# Designing a minibinder for a GCN5 family acetyltransferase

The target is a GCN5 family acetyltransferase from Sphingomonadaceae.

Target sequence: MSNYLWRNMRADDLAGVVSVAAVSFPSHFEGHNCFQERFAVFPQGCFSLTSADALRGYLIAYPWPLGSIPPLNSLLGILSEPGDALYLHDLALHPDVRGQGYTRSIVERVAREMSQLGARRIALVSVNDTVGFWQGMGFGSVTGDDAITQKLESYGDRSSYMIREL

Starting binder sequence: MDKLIVHELIQDPEYDDQGIAFVRDPNGRKRRVNYYIFEDKNGEYLNISFWMERDGKSVPFRAMIYLPNLVFE

The two are predicted to dock like this:
Amino acid sequence: MSNYLWRNMRADDLAGVVSVAAVSFPSHFEGHNCFQERFAVFPQGCFSLTSADALRGYLIAYPWPLGSIPPLNSLLGILSEPGDALYLHDLALHPDVRGQGYTRSIVERVAREMSQLGARRIALVSVNDTVGFWQGMGFGSVTGDDAITQKLESYGDRSSYMIREL
Amino acid sequence: MDKLIVHELIQDPEYDDQGIAFVRDPNGRKRRVNYYIFEDKNGEYLNISFWMERDGKSVPFRAMIYLPNLVFE
Repeated sequence: MSNYLWRNMRADDLAGVVSVAAVSFPSHFEGHNCFQERFAVFPQGCFSLTSADALRGYLIAYPWPLGSIPPLNSLLGILSEPGDALYLHDLALHPDVRGQGYTRSIVERVAREMSQLGARRIALVSVNDTVGFWQGMGFGSVTGDDAITQKLESYGDRSSYMIREL
Repeated sequence: MDKLIVHELIQDPEYDDQGIAFVRDPNGRKRRVNYYIFEDKNGEYLNISFWMERDGKSVPFRAMIYLPNLVFE
């Protein structure tokens, strides 16, 4: 039985976050400085799945313009346009804790908390044929936008930009 | 200018680098929001973020207030 709980991320979690990211996204590595910047920019959107002796998951989200996909492996240094959505950049679980409902629990918590902060929508890019999974959590695919289609090329053929209304 | 007015901070009982802030946003609306304290090369700062209405749109707002400049009103 897993005894992990979601809590807001703390600065001393970042080494564990990098470790989970490396296991979860081995061909898509991001450096510690990217995680550190995203955490410092919007800590309210960053969460860690922890027990007394381990970190086994994380979520990173931040404000971003709806209909726009942030560049991969990029710093958030310049926010050029107002954003009325929460962009869910990363949600990763270590294999040891998958399939136990932790993803649904954090997505629902984020939806509730960000709505209380005034966000109206959550956006994400689903990858690896996960559209059905995200649809089960209230997200819908967005189609017919040339800018989105072009940006999705870097994510592969089975990716989709999805939005959940809050 | 876009100014956040801080009325009160209530430190989290477990973590001394975060808590609840009672603030007035640039539109004059009162808010109860989380705050966090971070550090960069210029020192420690209070970090507060939320979405607010501007010209009929919901836009993000972020305040970074270095602790020596923090004034309660």

All structures and binding outcomes here are computed predictions, not measurements.

## 1. Ser58Thr

The starting binder has no reliable placement on the target, so the contacts of its strand residue Ser58 are unknown. Would Ser58Thr help or hurt the predicted interaction?

It helps, and this design becomes the parent, the best so far and the basis for further swaps. Thr58 rests against target Asp84, their backbones hydrogen-bonded, and also hydrogen-bonds to target Arg120. Threonine's branched side chain favors strands and may steady this one.

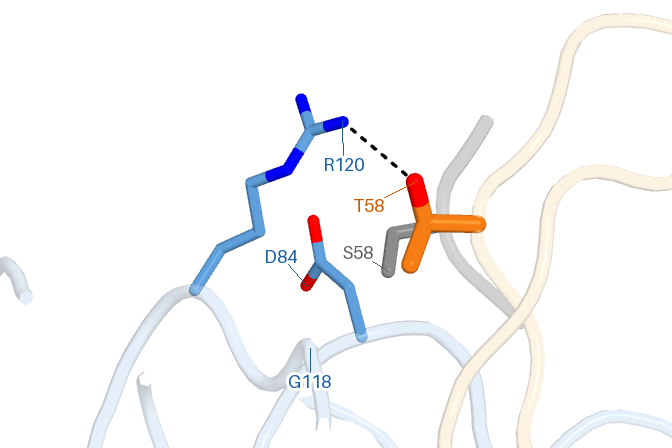
Ser58Thr near target Asp84, Gly118 and Arg120, with the old side chain gray, the new one orange and target residues blue. Each close-up shows one of several predicted models, with close polar atoms joined by dashes; the text follows the consensus of the predictions, so the two can differ.

## 2. Trp51Thr

Binder Trp51, on a strand, nestles among target Phe42, Pro63, Asp84, Leu86, Met114, Leu117, Gly118 and Ala119, and hydrogen-bonds to the target backbone at Gly83 and Leu117. Is Trp51Thr a predicted upgrade?

No, a steep downgrade. The binder loses its well-defined placement, probably because threonine is too small to fill this mostly hydrophobic pocket.

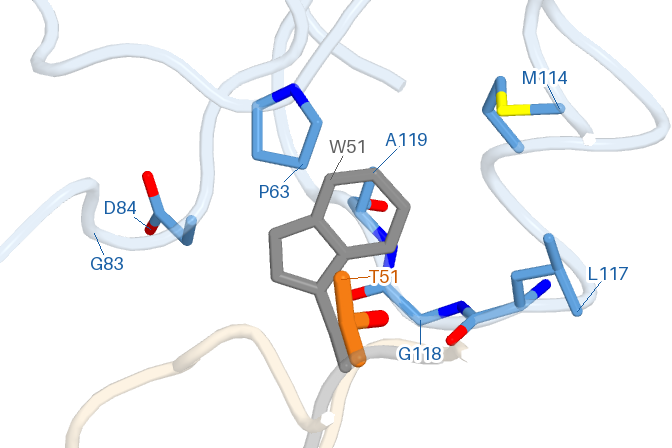
Trp51Thr overlaid on the parent's pose, near target Pro63, Gly83, Met114 and Leu117.

## 3. Gln18Glu

Binder Gln18, on a strand, only grazes target Arg10. True or false: relative to the parent, Gln18Glu is predicted to favor binding.

False; it strongly disfavors modelled binding, and no reliable complex emerges. An acid beside arginine looks attractive, and the slight original contact does not explain the loss.

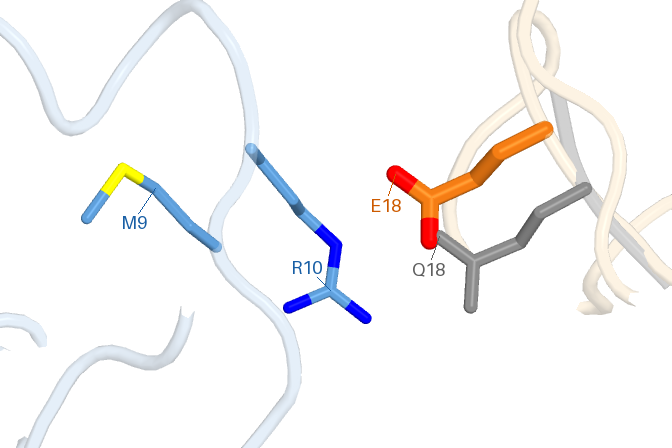
Gln18Glu beside target Met9 and Arg10.

## 4. Phe38Arg

The binder's strand residue Phe38 lies against target Phe39, Ala40 and Pro43. Is Phe38Arg expected to increase affinity?

No; little change is expected, and the parent stays. Arg38 keeps target Phe39 and Pro43 but loses Ala40. Binder Trp51 gains target Ala85, while binder Tyr36 loses its hydrogen bond to target Asn8 and binder Thr58 leaves target Asp84. Arginine's hydrocarbon stem may partly replace the ring.

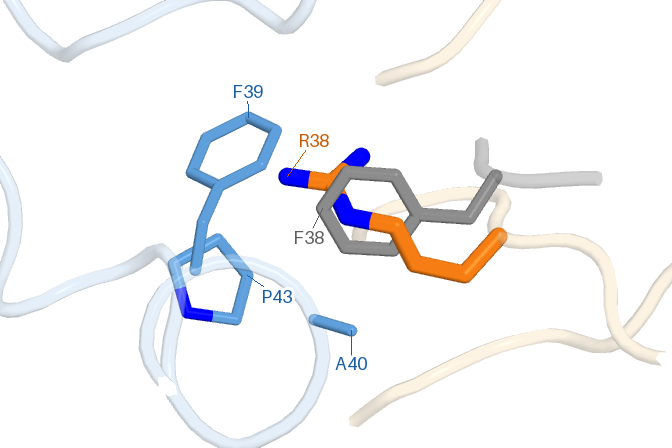
Phe38Arg beside target Phe39, Ala40 and Pro43.

## 5. Trp51Asn

Binder Trp51 fills the pocket around target Phe42 and Leu86 and donates a hydrogen bond to target Gly83. Would Trp51Asn help or hurt predicted binding?

It hurts badly, leaving the binder's position uncertain. Asparagine can also donate hydrogen bonds, but that apparently cannot replace a broad nonpolar ring.

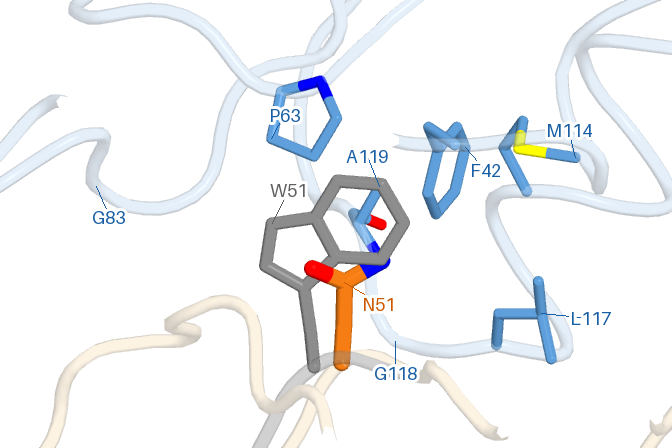
Trp51Asn overlaid on the parent's pose, near target Phe42, Pro63, Gly83 and Met114.

## 6. Phe50Trp

The binder's strand residue Phe50 leans on target Leu117. Is Phe50Trp a predicted upgrade?

No, a downgrade. Trp50 still meets Leu117, but binder Thr58 parts from target Asp84, and binder Arg62 loses its hydrogen bond to the backbone of target Ala40. The larger ring may nudge the binder out of alignment.

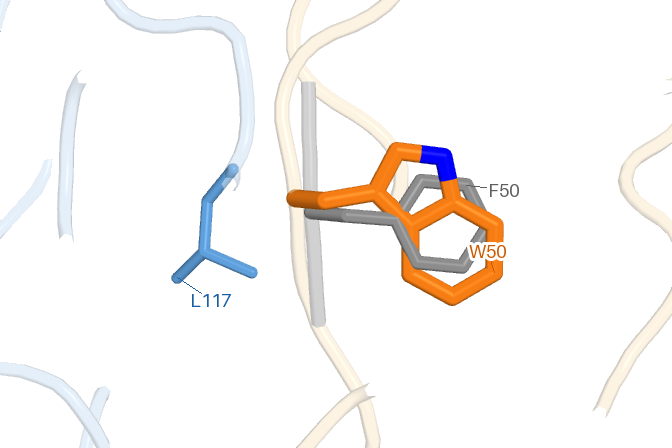
Phe50Trp beside target Leu117.

## 7. Asp17Glu

Asp17, in a binder loop, forms a salt bridge with target Arg10. True or false: Asp17Glu is predicted to favor binding.

False; modelled binding is essentially unaffected, and the swap is not kept. Glu17 retains the charge but makes no lasting target contact, suggesting that the bridge contributes little.

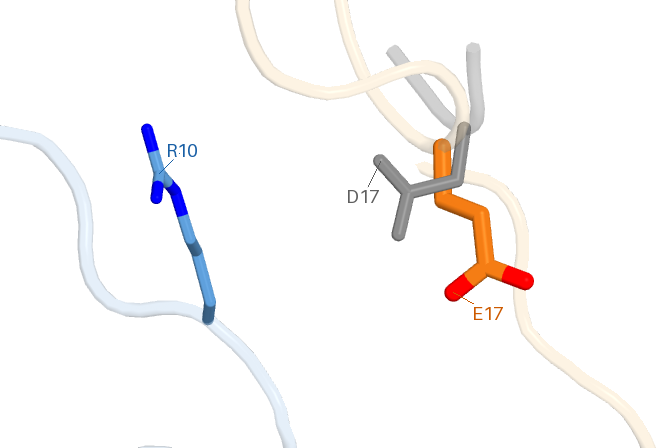
Asp17Glu beside target Arg10.

## 8. Trp51Tyr

The fused rings of binder Trp51 sit among target Pro63, Leu86 and Met114. Is Trp51Tyr expected to increase affinity?

No; a large decrease is expected, with no dependable binding arrangement. Being aromatic seems insufficient here: tyrosine has a different outline and may push its hydroxyl into nonpolar surroundings.

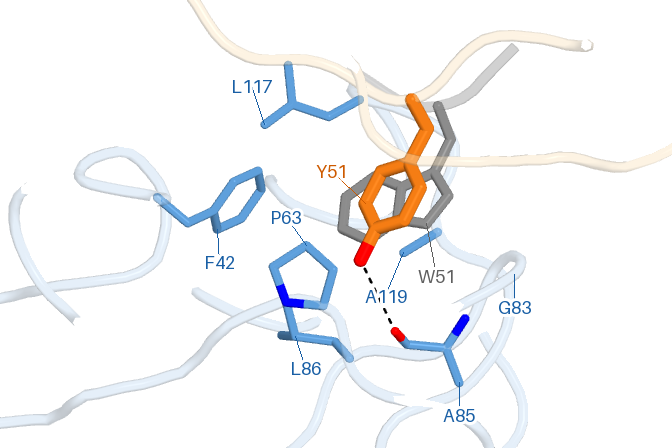
Trp51Tyr among target Phe42, Pro63, Leu86 and Leu117.

## 9. Asp17Phe

Binder Asp17 pairs its charge with target Arg10. Would Asp17Phe help or hurt the predicted interaction?

Neither, really, so the parent stays. Phe17 finds no steady partner, and the salt bridge from binder Glu53 to target Arg120 also disappears. Both bridges may be exposed to water, which weakens charge attraction.

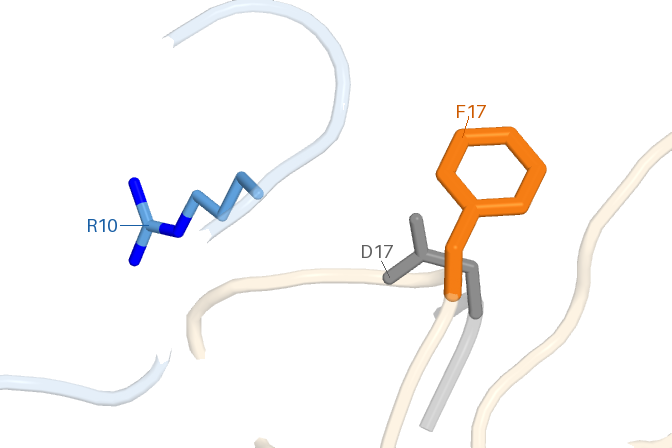
Asp17Phe beside target Arg10.

## 10. Glu53Leu

Glu53, on a binder strand, makes a salt bridge with target Arg120. Is Glu53Leu a predicted upgrade?

No, more of a sidegrade, and it is not kept. Leu53 just brushes Arg120, and binder Thr58 loses its contacts with target Asp84. This charge pair also appears dispensable.

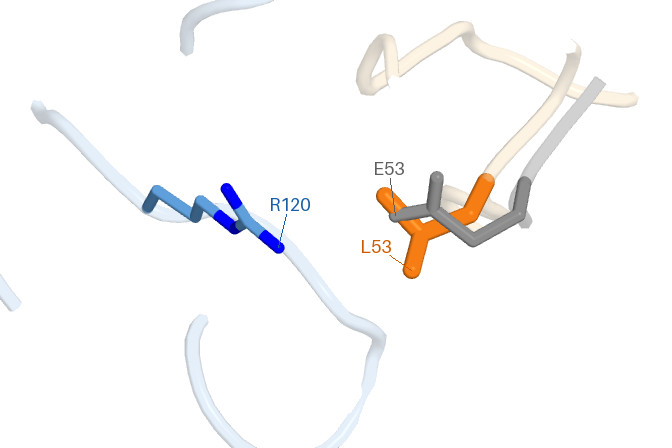
Glu53Leu beside target Arg120.

## 11. Phe50Asp

Binder Phe50 makes a nonpolar contact with target Leu117. True or false: Phe50Asp is predicted to favor binding.

False; computed binding suffers greatly, and the binder has no clear placement. Aspartate is short, charged and a poor strand former, so it probably suits neither the target's leucine nor the binder's strand.

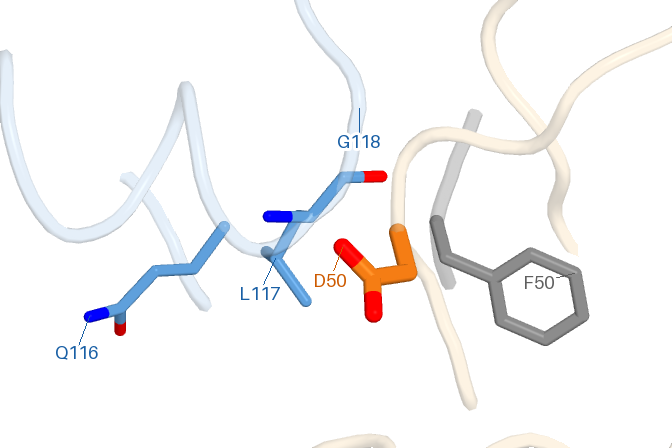
Phe50Asp overlaid on the parent's pose, near target Gln116, Leu117 and Gly118.

## 12. Thr58Asp

Binder Thr58 pairs backbones with target Asp84 and hydrogen-bonds to target Arg120. Is Thr58Asp expected to increase affinity?

No; a decrease is expected. Asp58 lies against Arg120 and forms a salt bridge with it but leaves Asp84, while binder Trp51 loses target Met114. Repulsion from Asp84 and a weaker preference for strands may outweigh the new bridge.

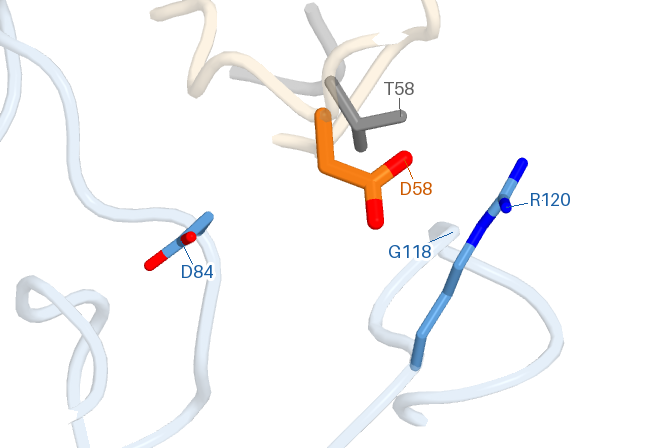
Thr58Asp near target Asp84, Gly118 and Arg120.

## 13. Ile48Lys

The binder's strand residue Ile48 has only a glancing contact with target Gln44. Would Ile48Lys help or hurt predicted binding?

It hurts greatly, and no convincing complex results. So faint a contact cannot explain this; isoleucine may instead support the binder's own fold.

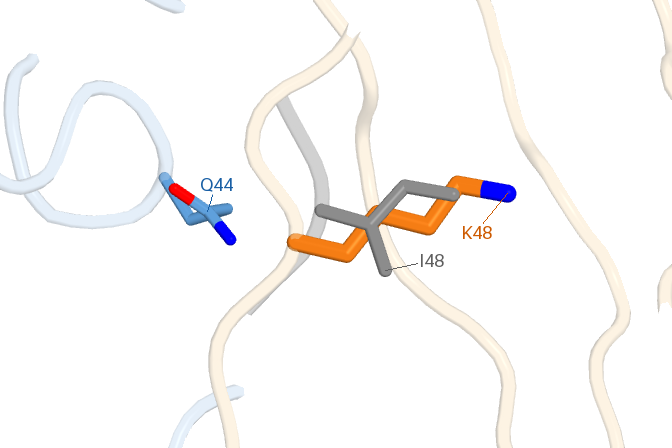
Ile48Lys beside target Gln44.

## 14. Tyr36Phe

Tyr36, on a binder strand, sits against target Asn8, Pro43 and Gln44 and hydrogen-bonds to Asn8. Is Tyr36Phe a predicted upgrade?

Yes, a large upgrade, and this design becomes the parent. Phe36 keeps the same neighbors without the hydrogen bond. Binder Tyr15 now meets target Arg7, and binder Arg62 hydrogen-bonds to the backbone of target Val41. Stripping water from the hydroxyl perhaps costs more than its bond repays.

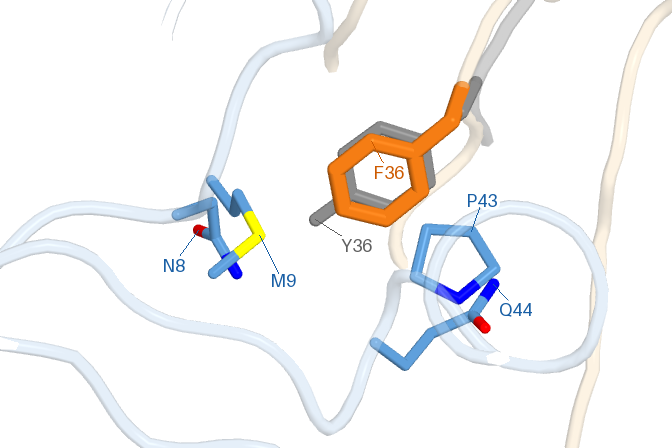
Tyr36Phe among target Asn8, Met9, Pro43 and Gln44.

## 15. Ser49Gly

The binder's strand residue Ser49 rests on target Phe42. True or false: relative to the parent, Ser49Gly is predicted to favor binding.

True, and the swap carries forward. Gly49 only skims target Phe42, Gln44 and Leu117, but binder Asn47 gains a backbone hydrogen bond to Gln44. Removing the side chain may let the strand settle closer.

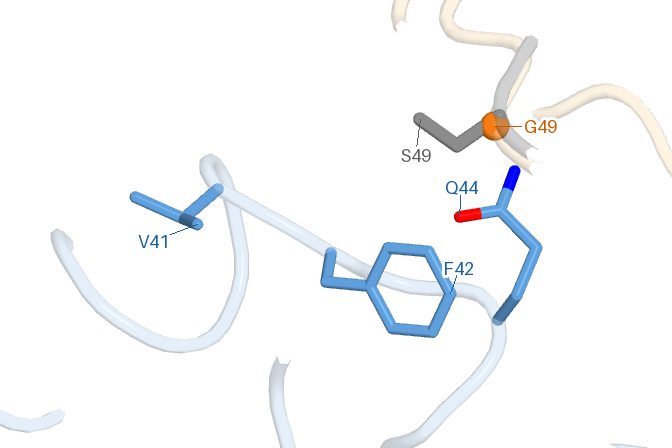
Ser49Gly near target Val41, Phe42 and Gln44.

## 16. Phe36Leu

Binder Phe36 spans target Asn8, Pro43 and Gln44. Is Phe36Leu expected to increase affinity?

No; a large decrease is expected. Leu36 keeps Pro43 and Gln44 but no longer reaches Asn8, and a new backbone hydrogen bond from binder Asn34 to target Gln44 does not compensate. These target loops seem to need a ring's reach and flat face.

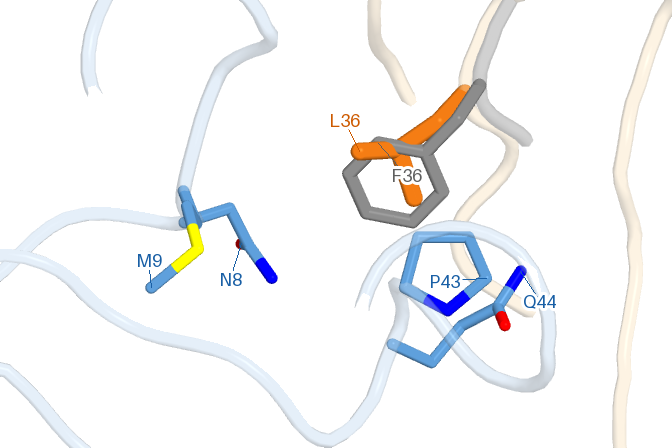
Phe36Leu among target Asn8, Met9, Pro43 and Gln44.

## 17. Trp51Met

Binder Trp51 still reaches target Phe42, Leu86, Met114 and the rest of its pocket. Would Trp51Met help or hurt predicted binding?

It hurts. Met51 keeps target Pro63, Asp84, Gly118 and Ala119 and the backbone bond to target Leu117. It loses the hydrogen bond to target Gly83 and the packing against target Phe42, Leu86, Met114 and Leu117, so it probably fills the pocket only partly. The loss is milder than for the other swaps here, though the parent also differs.

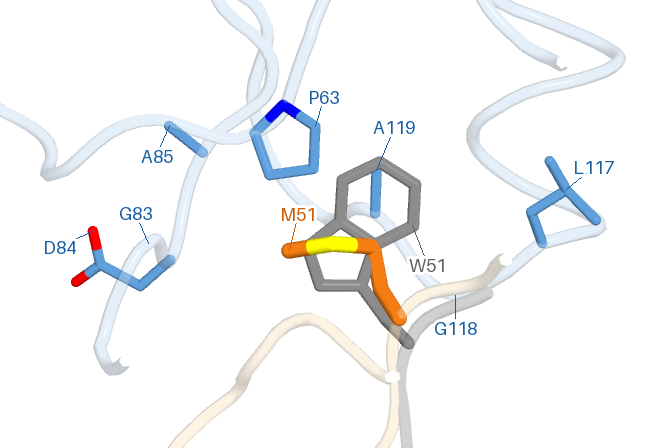
Trp51Met among target Pro63, Gly83, Asp84 and Leu117.

## What the target wants from a binder

The best design combines Ser58Thr, Tyr36Phe and Ser49Gly. It has a confidently modelled interface and is predicted to bind far better than the start.

Its sequence: MDKLIVHELIQDPEYDDQGIAFVRDPNGRKRRVNYFIFEDKNGEYLNIGFWMERDGKTVPFRAMIYLPNLVFE

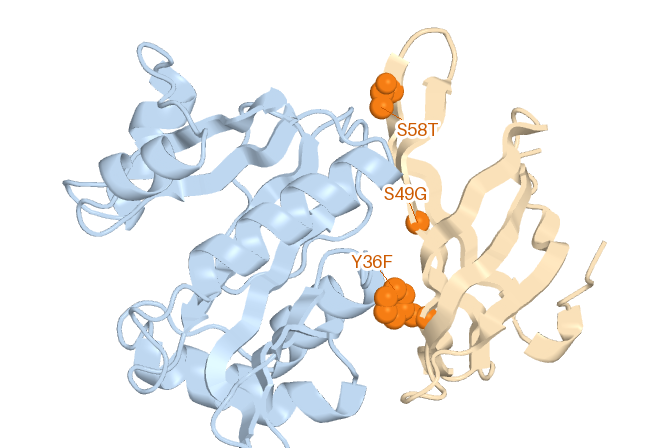
The final complex, with the target pale blue, the binder pale orange and side chains that differ from the start as orange spheres.

The predictions favor an interface carried by well-fitted rings on the binder's strands: tryptophan at 51 for the pocket lined by target Phe42, Leu86 and Met114, phenylalanine at 36 against target Asn8, Pro43 and Gln44, and phenylalanine at 50 against target Leu117. In support, they prefer tiny glycine at binder position 49, nonpolar isoleucine at 48, neutral glutamine at 18 and branched threonine at 58, beside target Asp84.

Binder positions 17, 38 and 53 tolerate the swaps tried, and salt bridges to target Arg10 and Arg120 appear to add little. The predictions argue against smaller side chains at binder position 51, tyrosine or leucine at 36, a bulkier ring at 50, lysine at 48, and acidic residues at 18, 50 or 58.